# Reading an interface, one mutant at a time: a minibinder against a fucosyltransferase

The target is an alpha-1,2-fucosyltransferase from Helcobacillus, possibly one domain of it. Enzymes of this family attach the sugar fucose to other sugars. Both the structures and the verdicts on binding here are computed, not measured.

Target sequence: MKIGIDFSERDLTDFSRRRLLTSPHFQRRLAAADAVRTEGEVLVNVRRGDYYTPQFRGRFGIDVRSYVERALALHRQYGPINGVRFVSDDVAWCREHLTDLVPGVPVEYGSAGESMFDDLAAVAAAPRLVLANSTFSYWGGFIASVLDPGAQIIGPAEHERGHDQNTPTWFPRAWKRLPVDWLDDPESPAIVG

The starting design is a 63-residue minibinder.

Starting design: MKKEVFALIEKEGDKYVLYMLFNNGSSSELFLKIIKFDKYEDALKKYKEVLKSPDSTLPEIRV

This is the structural model for those sequences.
Amino acid sequence: MKIGIDFSERDLTDFSRRRLLTSPHFQRRLAAADAVRTEGEVLVNVRRGDYYTPQFRGRFGIDVRSYVERALALHRQYGPINGVRFVSDDVAWCREHLTDLVPGVPVEYGSAGESMFDDLAAVAAAPRLVLANSTFSYWGGFIASVLDPGAQIIGPAEHERGHDQNTPTWFPRAWKRLPVDWLDDPESPAIVG
Amino acid sequence: MKKEVFALIEKEGDKYVLYMLFNNGSSSELFLKIIKFDKYEDALKKYKEVLKSPDSTLPEIRV
């Protein structure tokens, strides 16, 4: 069952509030995320991995740099960005390709721990977010909205090219959704040297 | 990437409900499954099966 496709907002809110957020283990992870966050920080969740293999790139391969640049520009309209934290399955890629988008501010990589639930808690606890096009990121953003209705959440308008079966059929109304550019545009032939 | 599971058993009316929030070995997907049982013992058996999964990080029982 996929979030934003197979569950009502009420069901997801009920699970989040009554089951996940009441877990002492998850609460400790939220507290750890709070302890390492810089005031005014934007957390950017980045999904790479198998989405950028030949098998999946045509369906899920957004131009992450272009999207993140536009999302950060939108966040700056809400207030200064005093730091950026990249939470990702490929921190090395983020360091190499995204750090120059945020000159002059502290940049941190990773969550407070090694578990997927540490990463989820980092996203969920963040007051300012840039989400990726994955269900993991959607879960994190959704929990963040449950915890803090005032959280500033920017996500992609689509998760899969063509608004296909893996793009959620609904999004929380408070989120700002940005169009994405897709790698391997069928109308733009590759330059072969 | 490790498989990780948050699992919870809770009594709801006459049912015992097992909640599982988990990945499938990839960081790109996070799934929620909710399984209802008539008997606590069946929910507990399924929960123990899930708890024995490598990488379970948030086991809870609320009965």

In the predicted complex, the binder lays a sheet against target helices. Along strand 1, E4 hydrogen-bonds to the target's S115, F6 sits among target F15, R19, L20, S23 and F117, L8 packs on target R19, and E10 and E12 form salt bridges with that same arginine. Strand 2 adds Y19 and L21. A loop carries S28, E29 and L30 to target R47, Y51, T135 and W139, L32 follows on strand 3, and strand 4 brings L58, E60 and R62. The binder's helix lies away from the target.

Each mutant below is compared with the parent sequence, the best design so far. A mutant that outranks its parent replaces it; otherwise the parent stays.

## E to D at position 4, L to A at position 58

Q: E4, on strand 1, hydrogen-bonds to target S115 and packs on S115, M116 and F117. L58, on strand 4, packs on target H25 and F117. What happens when both side chains are shortened?

A: The double mutant is predicted to weaken binding by a large margin. D4 keeps its hydrogen bond to S115 but loses the one to the backbone of M116, while A58 makes only faint contact with the target. Both substitutions remove reach and bulk, a likely reason, though their shares can't be separated.

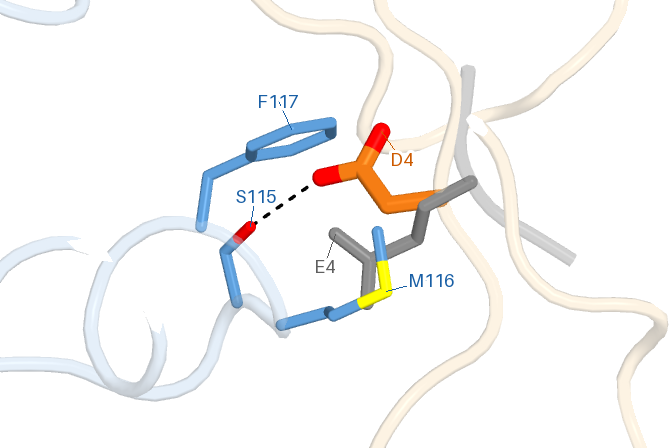
Position 4 with E to D, the old side chain in gray, the new one in orange and target residues S115, M116 and F117 in blue. Each close-up shows one of several predicted models, with close polar atoms joined by dashes; the text follows the consensus of the predictions, so the two can differ.

## E to K at position 4, L to K at position 30

Q: Position 4 is tried again, with its charge reversed. L30, in the loop, packs on target M116, L120, F136 and W139. How does a lysine at each site fare?

A: This mutant is strongly disfavored by the calculation. The model finds no placement it trusts, so no new contacts can be read. A likely problem is a charged lysine in the greasy setting L30 occupied, but the K at position 4 may matter just as much.

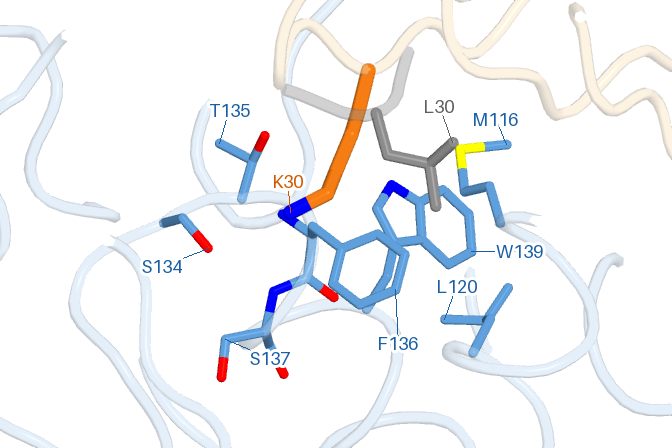
L to K at position 30, laid onto the earlier design's pose, near target residues M116, L120, F136 and W139.

## T to F at position 57, R to D at position 62

Q: T57, on strand 4, only grazes target R29, S115 and F117. R62, near the end of the same strand, uses its side chain to hydrogen-bond to the backbone of target R18, R19 and T22, and to T22 itself. Can the interface absorb a large ring and a reversed charge?

A: By the model, this mutant is much less likely to bind. Again there is no reliable pose to inspect. An aspartate near target R18 and R19 cannot replace arginine's long reach, which may explain part of the loss; the effect of F57 is unknown.

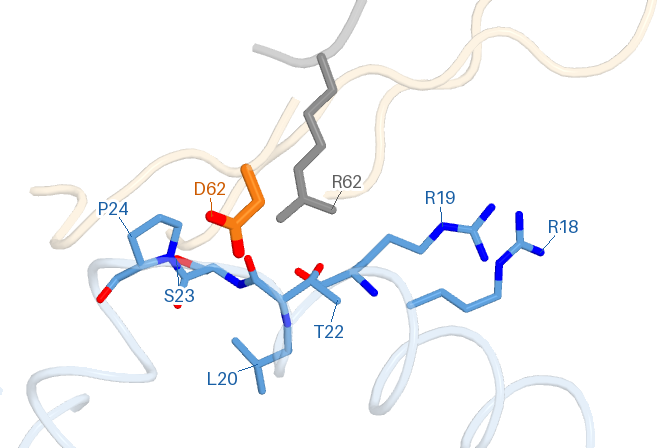
R to D at position 62, laid onto the earlier design's pose, near target residues R18, R19, T22 and S23.

## F to H at position 31, R to K at position 62

Q: F31, on strand 3, lightly touches target M1 and K2. R62 holds the hydrogen bonds just described. Does lysine, which keeps the positive charge, serve in its place?

A: The mutant is predicted to bind far more weakly. K62 has no steady contact with the target, and neighboring E60 loses its hydrogen bond to target S23. Charge alone seems not to be enough at position 62, although H31, which still brushes M1, changed at the same time.

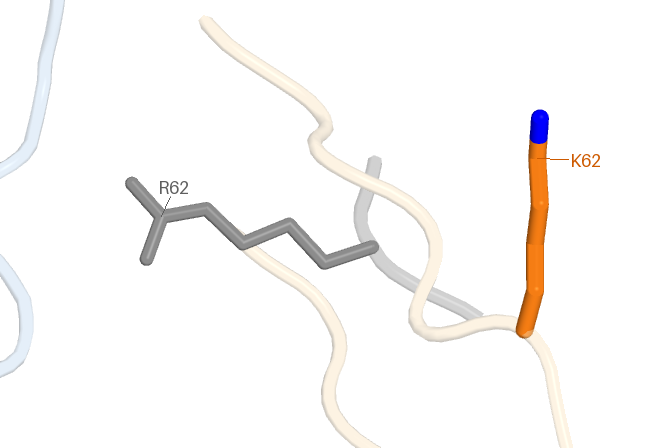
R to K at position 62, with the old binder laid onto the new pose and no target residue close enough to be drawn.

## S to A at position 27, R to S at position 62

Q: S27, in the loop, sits lightly against target R47, D89 and F136. R62 is now replaced by a short, uncharged serine. What becomes of the strand 4 end?

A: This pair is predicted to diminish binding, and by a lot. S62 reaches nothing steadily, and L58 loses its packing on target H25. Serine is probably too short to do arginine's work, but the loss of the hydroxyl at position 27 could also contribute.

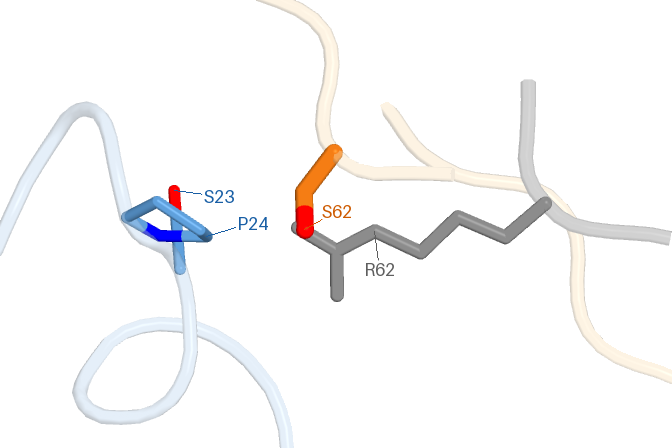
R to S at position 62, with the old binder laid onto the new pose, near target residues S23 and P24.

## Y to F at position 19, E to T at position 60

Q: The binder's Y19, on strand 2, packs on target F15 and R19 and hydrogen-bonds to R19. E60, on strand 4, hydrogen-bonds to target S23. How much do these polar groups matter?

A: A great deal, taken together: the mutant is heavily disfavored by the calculation. F19 keeps the packing but lacks the hydroxyl and its hydrogen bond, and T60 has no steady contact. Lost polar contacts are the likely cause, without showing which loss weighs more.

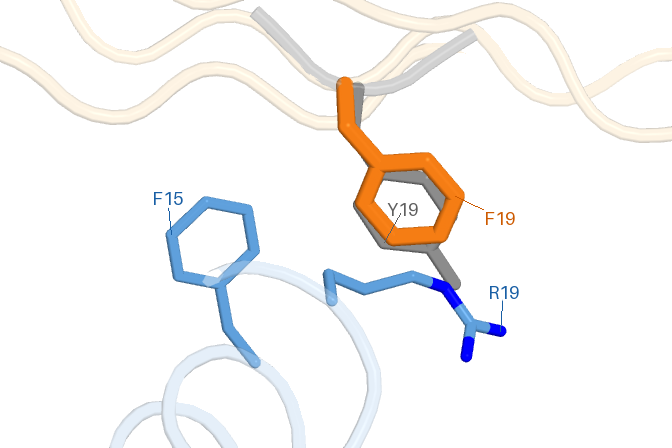
Y to F at position 19, beside target residues F15 and R19.

## V to F at position 5, F to H at position 31

Q: V5, on strand 1, barely meets target F117. F31 goes to histidine again, this time with R62 intact. Do two substitutions at the margin register?

A: They do: the mutant is predicted to strengthen binding, and it becomes the parent sequence, carrying F5 and H31 forward. Yet both new side chains still make only slight contact. The one notable gain is L58 packing on target F26, so the contacts don't really explain the result.

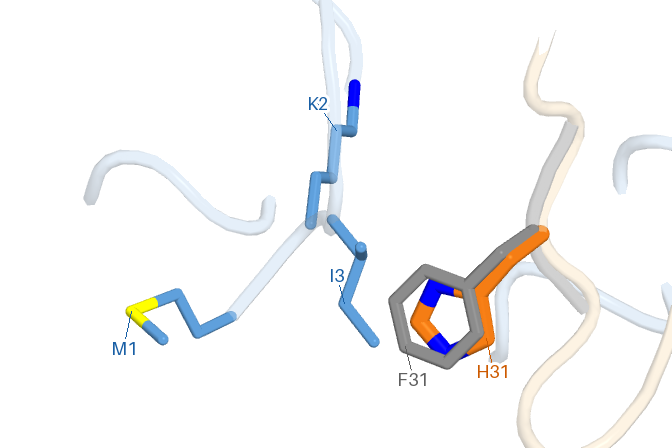
F to H at position 31, near target residues M1, K2 and I3.

## F to L at position 6, L to Y at position 58

Q: F6, on strand 1, packs on target F15, L20, S23 and F117. L58 now packs on target H25, F26 and F117. Can one hydrophobic side chain stand in for another?

A: Not here, by the model, which predicts much weaker binding. L6 keeps only F117, and Y58 keeps only H25. Both positions remain largely hydrophobic, so the likely trouble is a change of shape and size, with the blame unassigned between them.

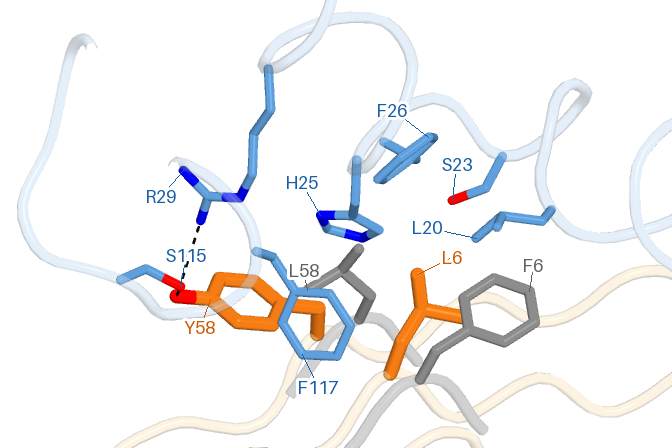
F to L at position 6 and L to Y at position 58, among target residues L20, S23, H25, F26 and F117.

## F to V at position 5, K to S at position 52

Q: F5 returns to valine, its original identity, where either residue just grazes target F117. K52, on the binder's helix, doesn't touch the target. What could shift?

A: The mutant is predicted to bind more tightly than its parent, so V5 and S52 go forward with H31. Neither site gains a contact, but in the loop S27 now hydrogen-bonds to target R47 and D89, and S28 packs on Y51. How distant substitutions would cause this is unclear.

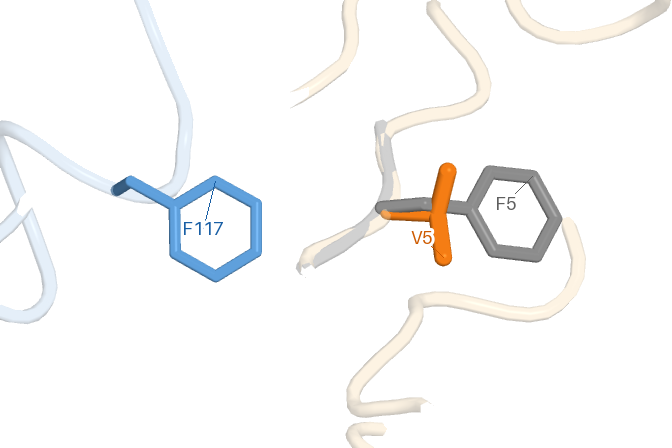
F to V at position 5, near target residue F117.

## E to P at position 10, L to A at position 21

Q: E10, on strand 1, forms a salt bridge with target R19. L21, on strand 2, packs on target F15, L20 and W139. What if one loses its charge and the other most of its bulk?

A: Binding is predicted to weaken greatly, with no dependable pose left to examine. Proline cannot pair with arginine's charge and also tends to disrupt strands, while alanine offers little surface for packing. Either could be responsible.

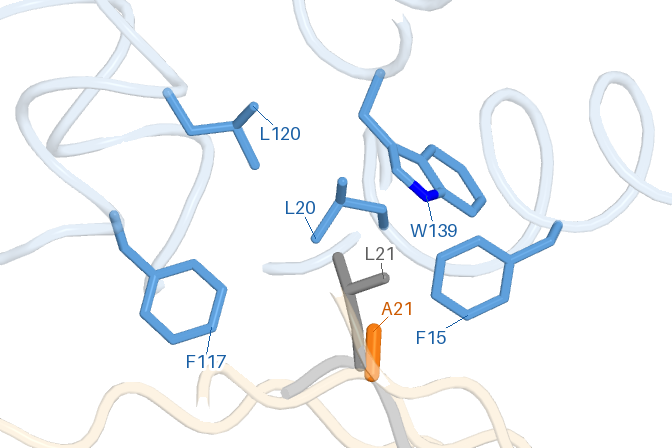
L to A at position 21, laid onto the earlier design's pose, near target residues F15, L20, F117 and W139.

## E to H at position 4, P to R at position 59

Q: E4 still hydrogen-bonds to target S115 and the backbone of M116. P59, on strand 4, hydrogen-bonds to target H25 through its own backbone. Will a histidine and an arginine do?

A: The mutant is disfavored by the calculation, plainly though less drastically than most of the mutants that fell short before it. H4 still packs on S115, M116 and F117 but makes no hydrogen bond, and R59 only skims H25. Lost hydrogen bonding is a plausible reason, shared between the two sites.

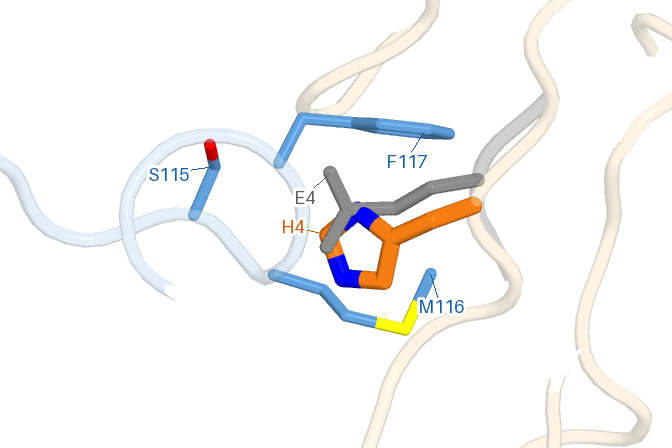
E to H at position 4, beside target residues S115, M116 and F117.

## V to L at position 5, L to H at position 32

Q: V5 again only grazes target F117. L32, on strand 3, packs on target F7, F15 and W139. How does a polar ring do in leucine's place?

A: The model makes this mutant far less likely to bind. L5 touches F117 as lightly as before, whereas H32 loses its packing on F15, and S27 loses both its hydrogen bonds. Histidine's polarity probably suits this hydrophobic patch poorly, though L5 isn't cleared.

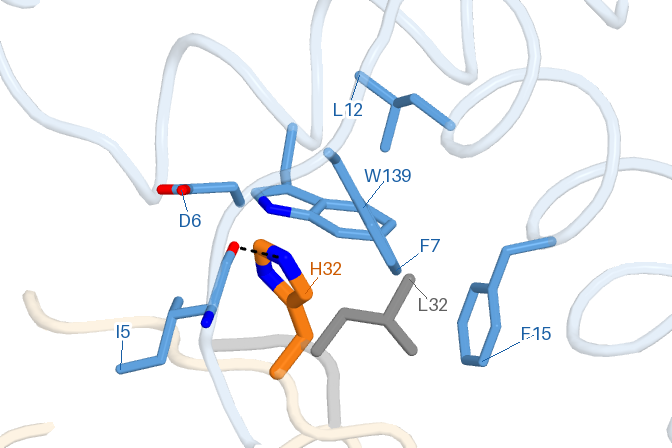
L to H at position 32, near target residues F7, F15 and W139.

## L to Y at position 8, L to I at position 32

Q: L8, on strand 1, packs on target R19, and L32 sits against the same three aromatic residues as before. Is a larger ring at one site and a reshaped aliphatic at the other tolerated?

A: The pair is predicted to diminish binding severely, and its pose can't be trusted. Isoleucine is as hydrophobic as leucine, so polarity can't be the complaint at position 32; shape there, or tyrosine's size at position 8, may be.

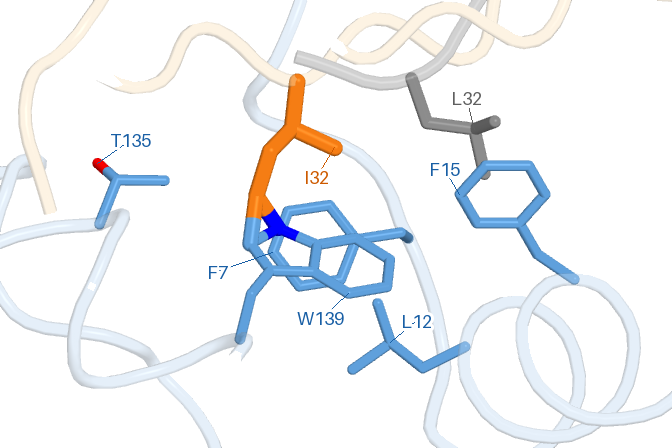
L to I at position 32, near target residues F7, F15 and W139.

## L to V at position 8, E to H at position 10

Q: Both residues face target R19, L8 by packing and E10 by a salt bridge. What if the first shrinks and the second gives up its negative charge?

A: Much weaker binding is predicted. V8 hardly meets R19, and H10 packs on it and hydrogen-bonds to it, but without a salt bridge. The binder's Y19 also loses its hydrogen bond to R19. Losing the opposite charge is a likely factor, alongside the smaller side chain.

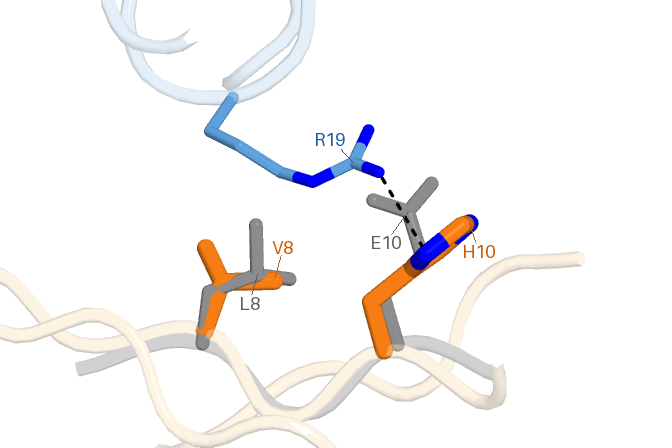
L to V at position 8 and E to H at position 10, beside target residue R19.

## I to L at position 9, S to T at position 28

Q: I9, on strand 1, has no steady target contact. S28, in the loop, packs on target R47 and Y51 and pairs backbone to backbone with T135 and F136. What does one extra methyl group in the loop do?

A: The mutant is favored by the calculation, so L9 and T28 join the parent sequence. T28 keeps those contacts, and its backbone gains a hydrogen bond to target S134. Threonine seems to fit while keeping its hydroxyl, but L9 may share the credit.

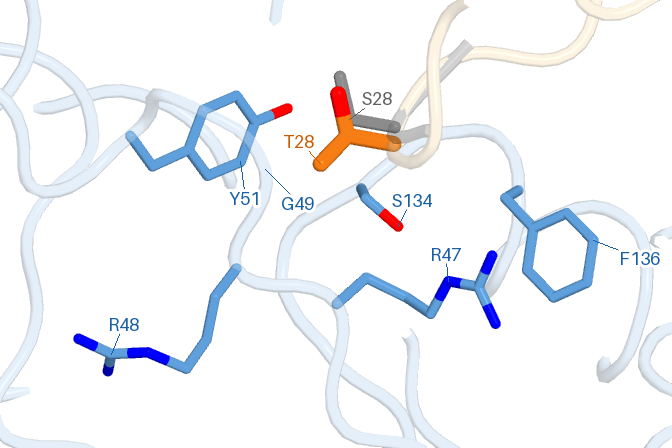
S to T at position 28, near target residues R47, Y51, S134 and F136.

## H to F at position 31, P to F at position 54

Q: H31 lightly touches target M1. P54, in a loop, is clear of the target. Does restoring phenylalanine at position 31, with another at 54, matter?

A: Hardly: predicted binding is essentially unchanged, and the parent stays. F31 grazes target I3 instead of M1, and F54 touches nothing. With so little contact at either site, a flat result is unsurprising.

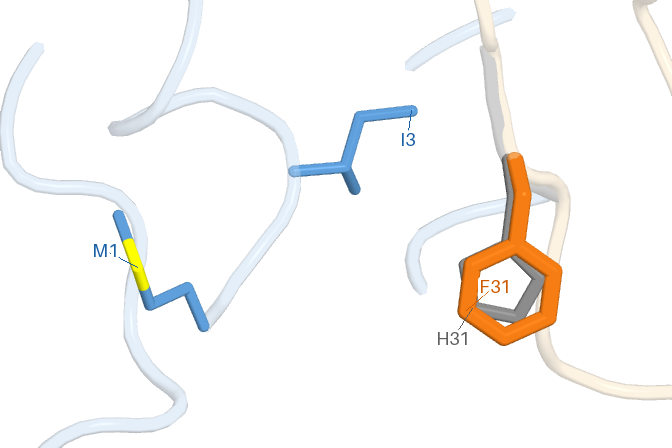
H to F at position 31, near target residues M1 and I3.

## T to F at position 28, K to R at position 46

Q: T28 packs on target R47 and Y51, with backbone hydrogen bonds to S134, T135 and F136. K46, on the helix, has no steady target contact. Would a big aromatic ring grip the loop region better?

A: The mutant is predicted to bind more weakly, by a clear margin. F28 actually packs on more residues, including R47, V87, S88, D89 and F136, but its backbone pairing with T135 is gone, as is L30's backbone hydrogen bond to W139. The ring may be too bulky for this spot; more packing doesn't guarantee a better prediction.

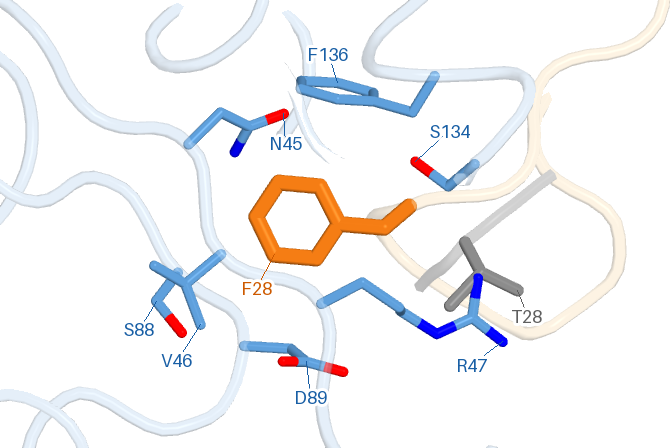
T to F at position 28, near target residues R47, S88, D89, S134 and F136.

## The best design

The best design overall is the mutant that brought in L9 and T28. It also carries H31 and S52, and it is predicted to bind far better than the starting design.

Final design: MKKEVFALLEKEGDKYVLYMLFNNGSSTELHLKIIKFDKYEDALKKYKEVLSSPDSTLPEIRV

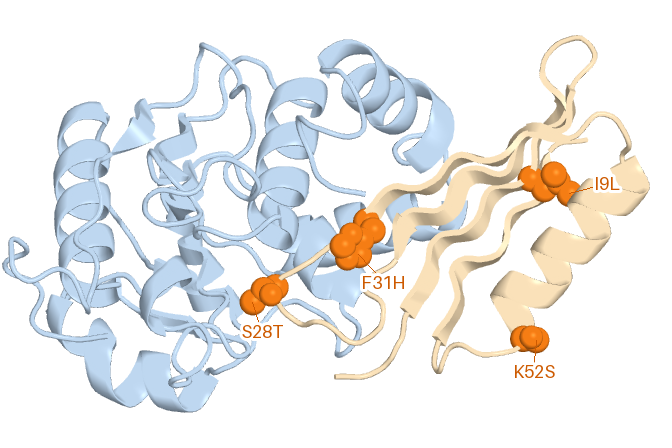
The whole final complex, with the target in pale blue, the binder in pale orange and the side chains that differ from the start as orange spheres.

## What this target wants from a binder

The predictions favor a hydrophobic core matched to the target's F15, F117, F136 and W139: phenylalanine at position 6 and leucine at 21, 30, 32 and 58. Every replacement tried there came with a drop, even conservative ones, so shape probably matters as well as greasiness. Each was paired with another substitution, however, so no single site is proven decisive.

Around that core, charge and reach appear to count. Glutamate is favored at position 4, where aspartate, lysine and histidine all sat in weaker mutants, and at position 10, opposite target R19. Leucine at 8 and tyrosine at 19 also serve that arginine, and glutamate at 60 reaches S23. Arginine at 62 is the most repeated lesson: aspartate, lysine and serine each accompanied a large loss.

In the loop, a small hydroxyl side chain at position 28 looks best, with threonine in the final design and phenylalanine in a weaker one. Positions 5 and 31 barely touch the target and tolerate change, though their effects are hard to explain from contacts. The predictions advise against placing lysine in the greasy patch, trimming the long side chains that reach target polar groups, or adding bulk to the loop merely to gain contact.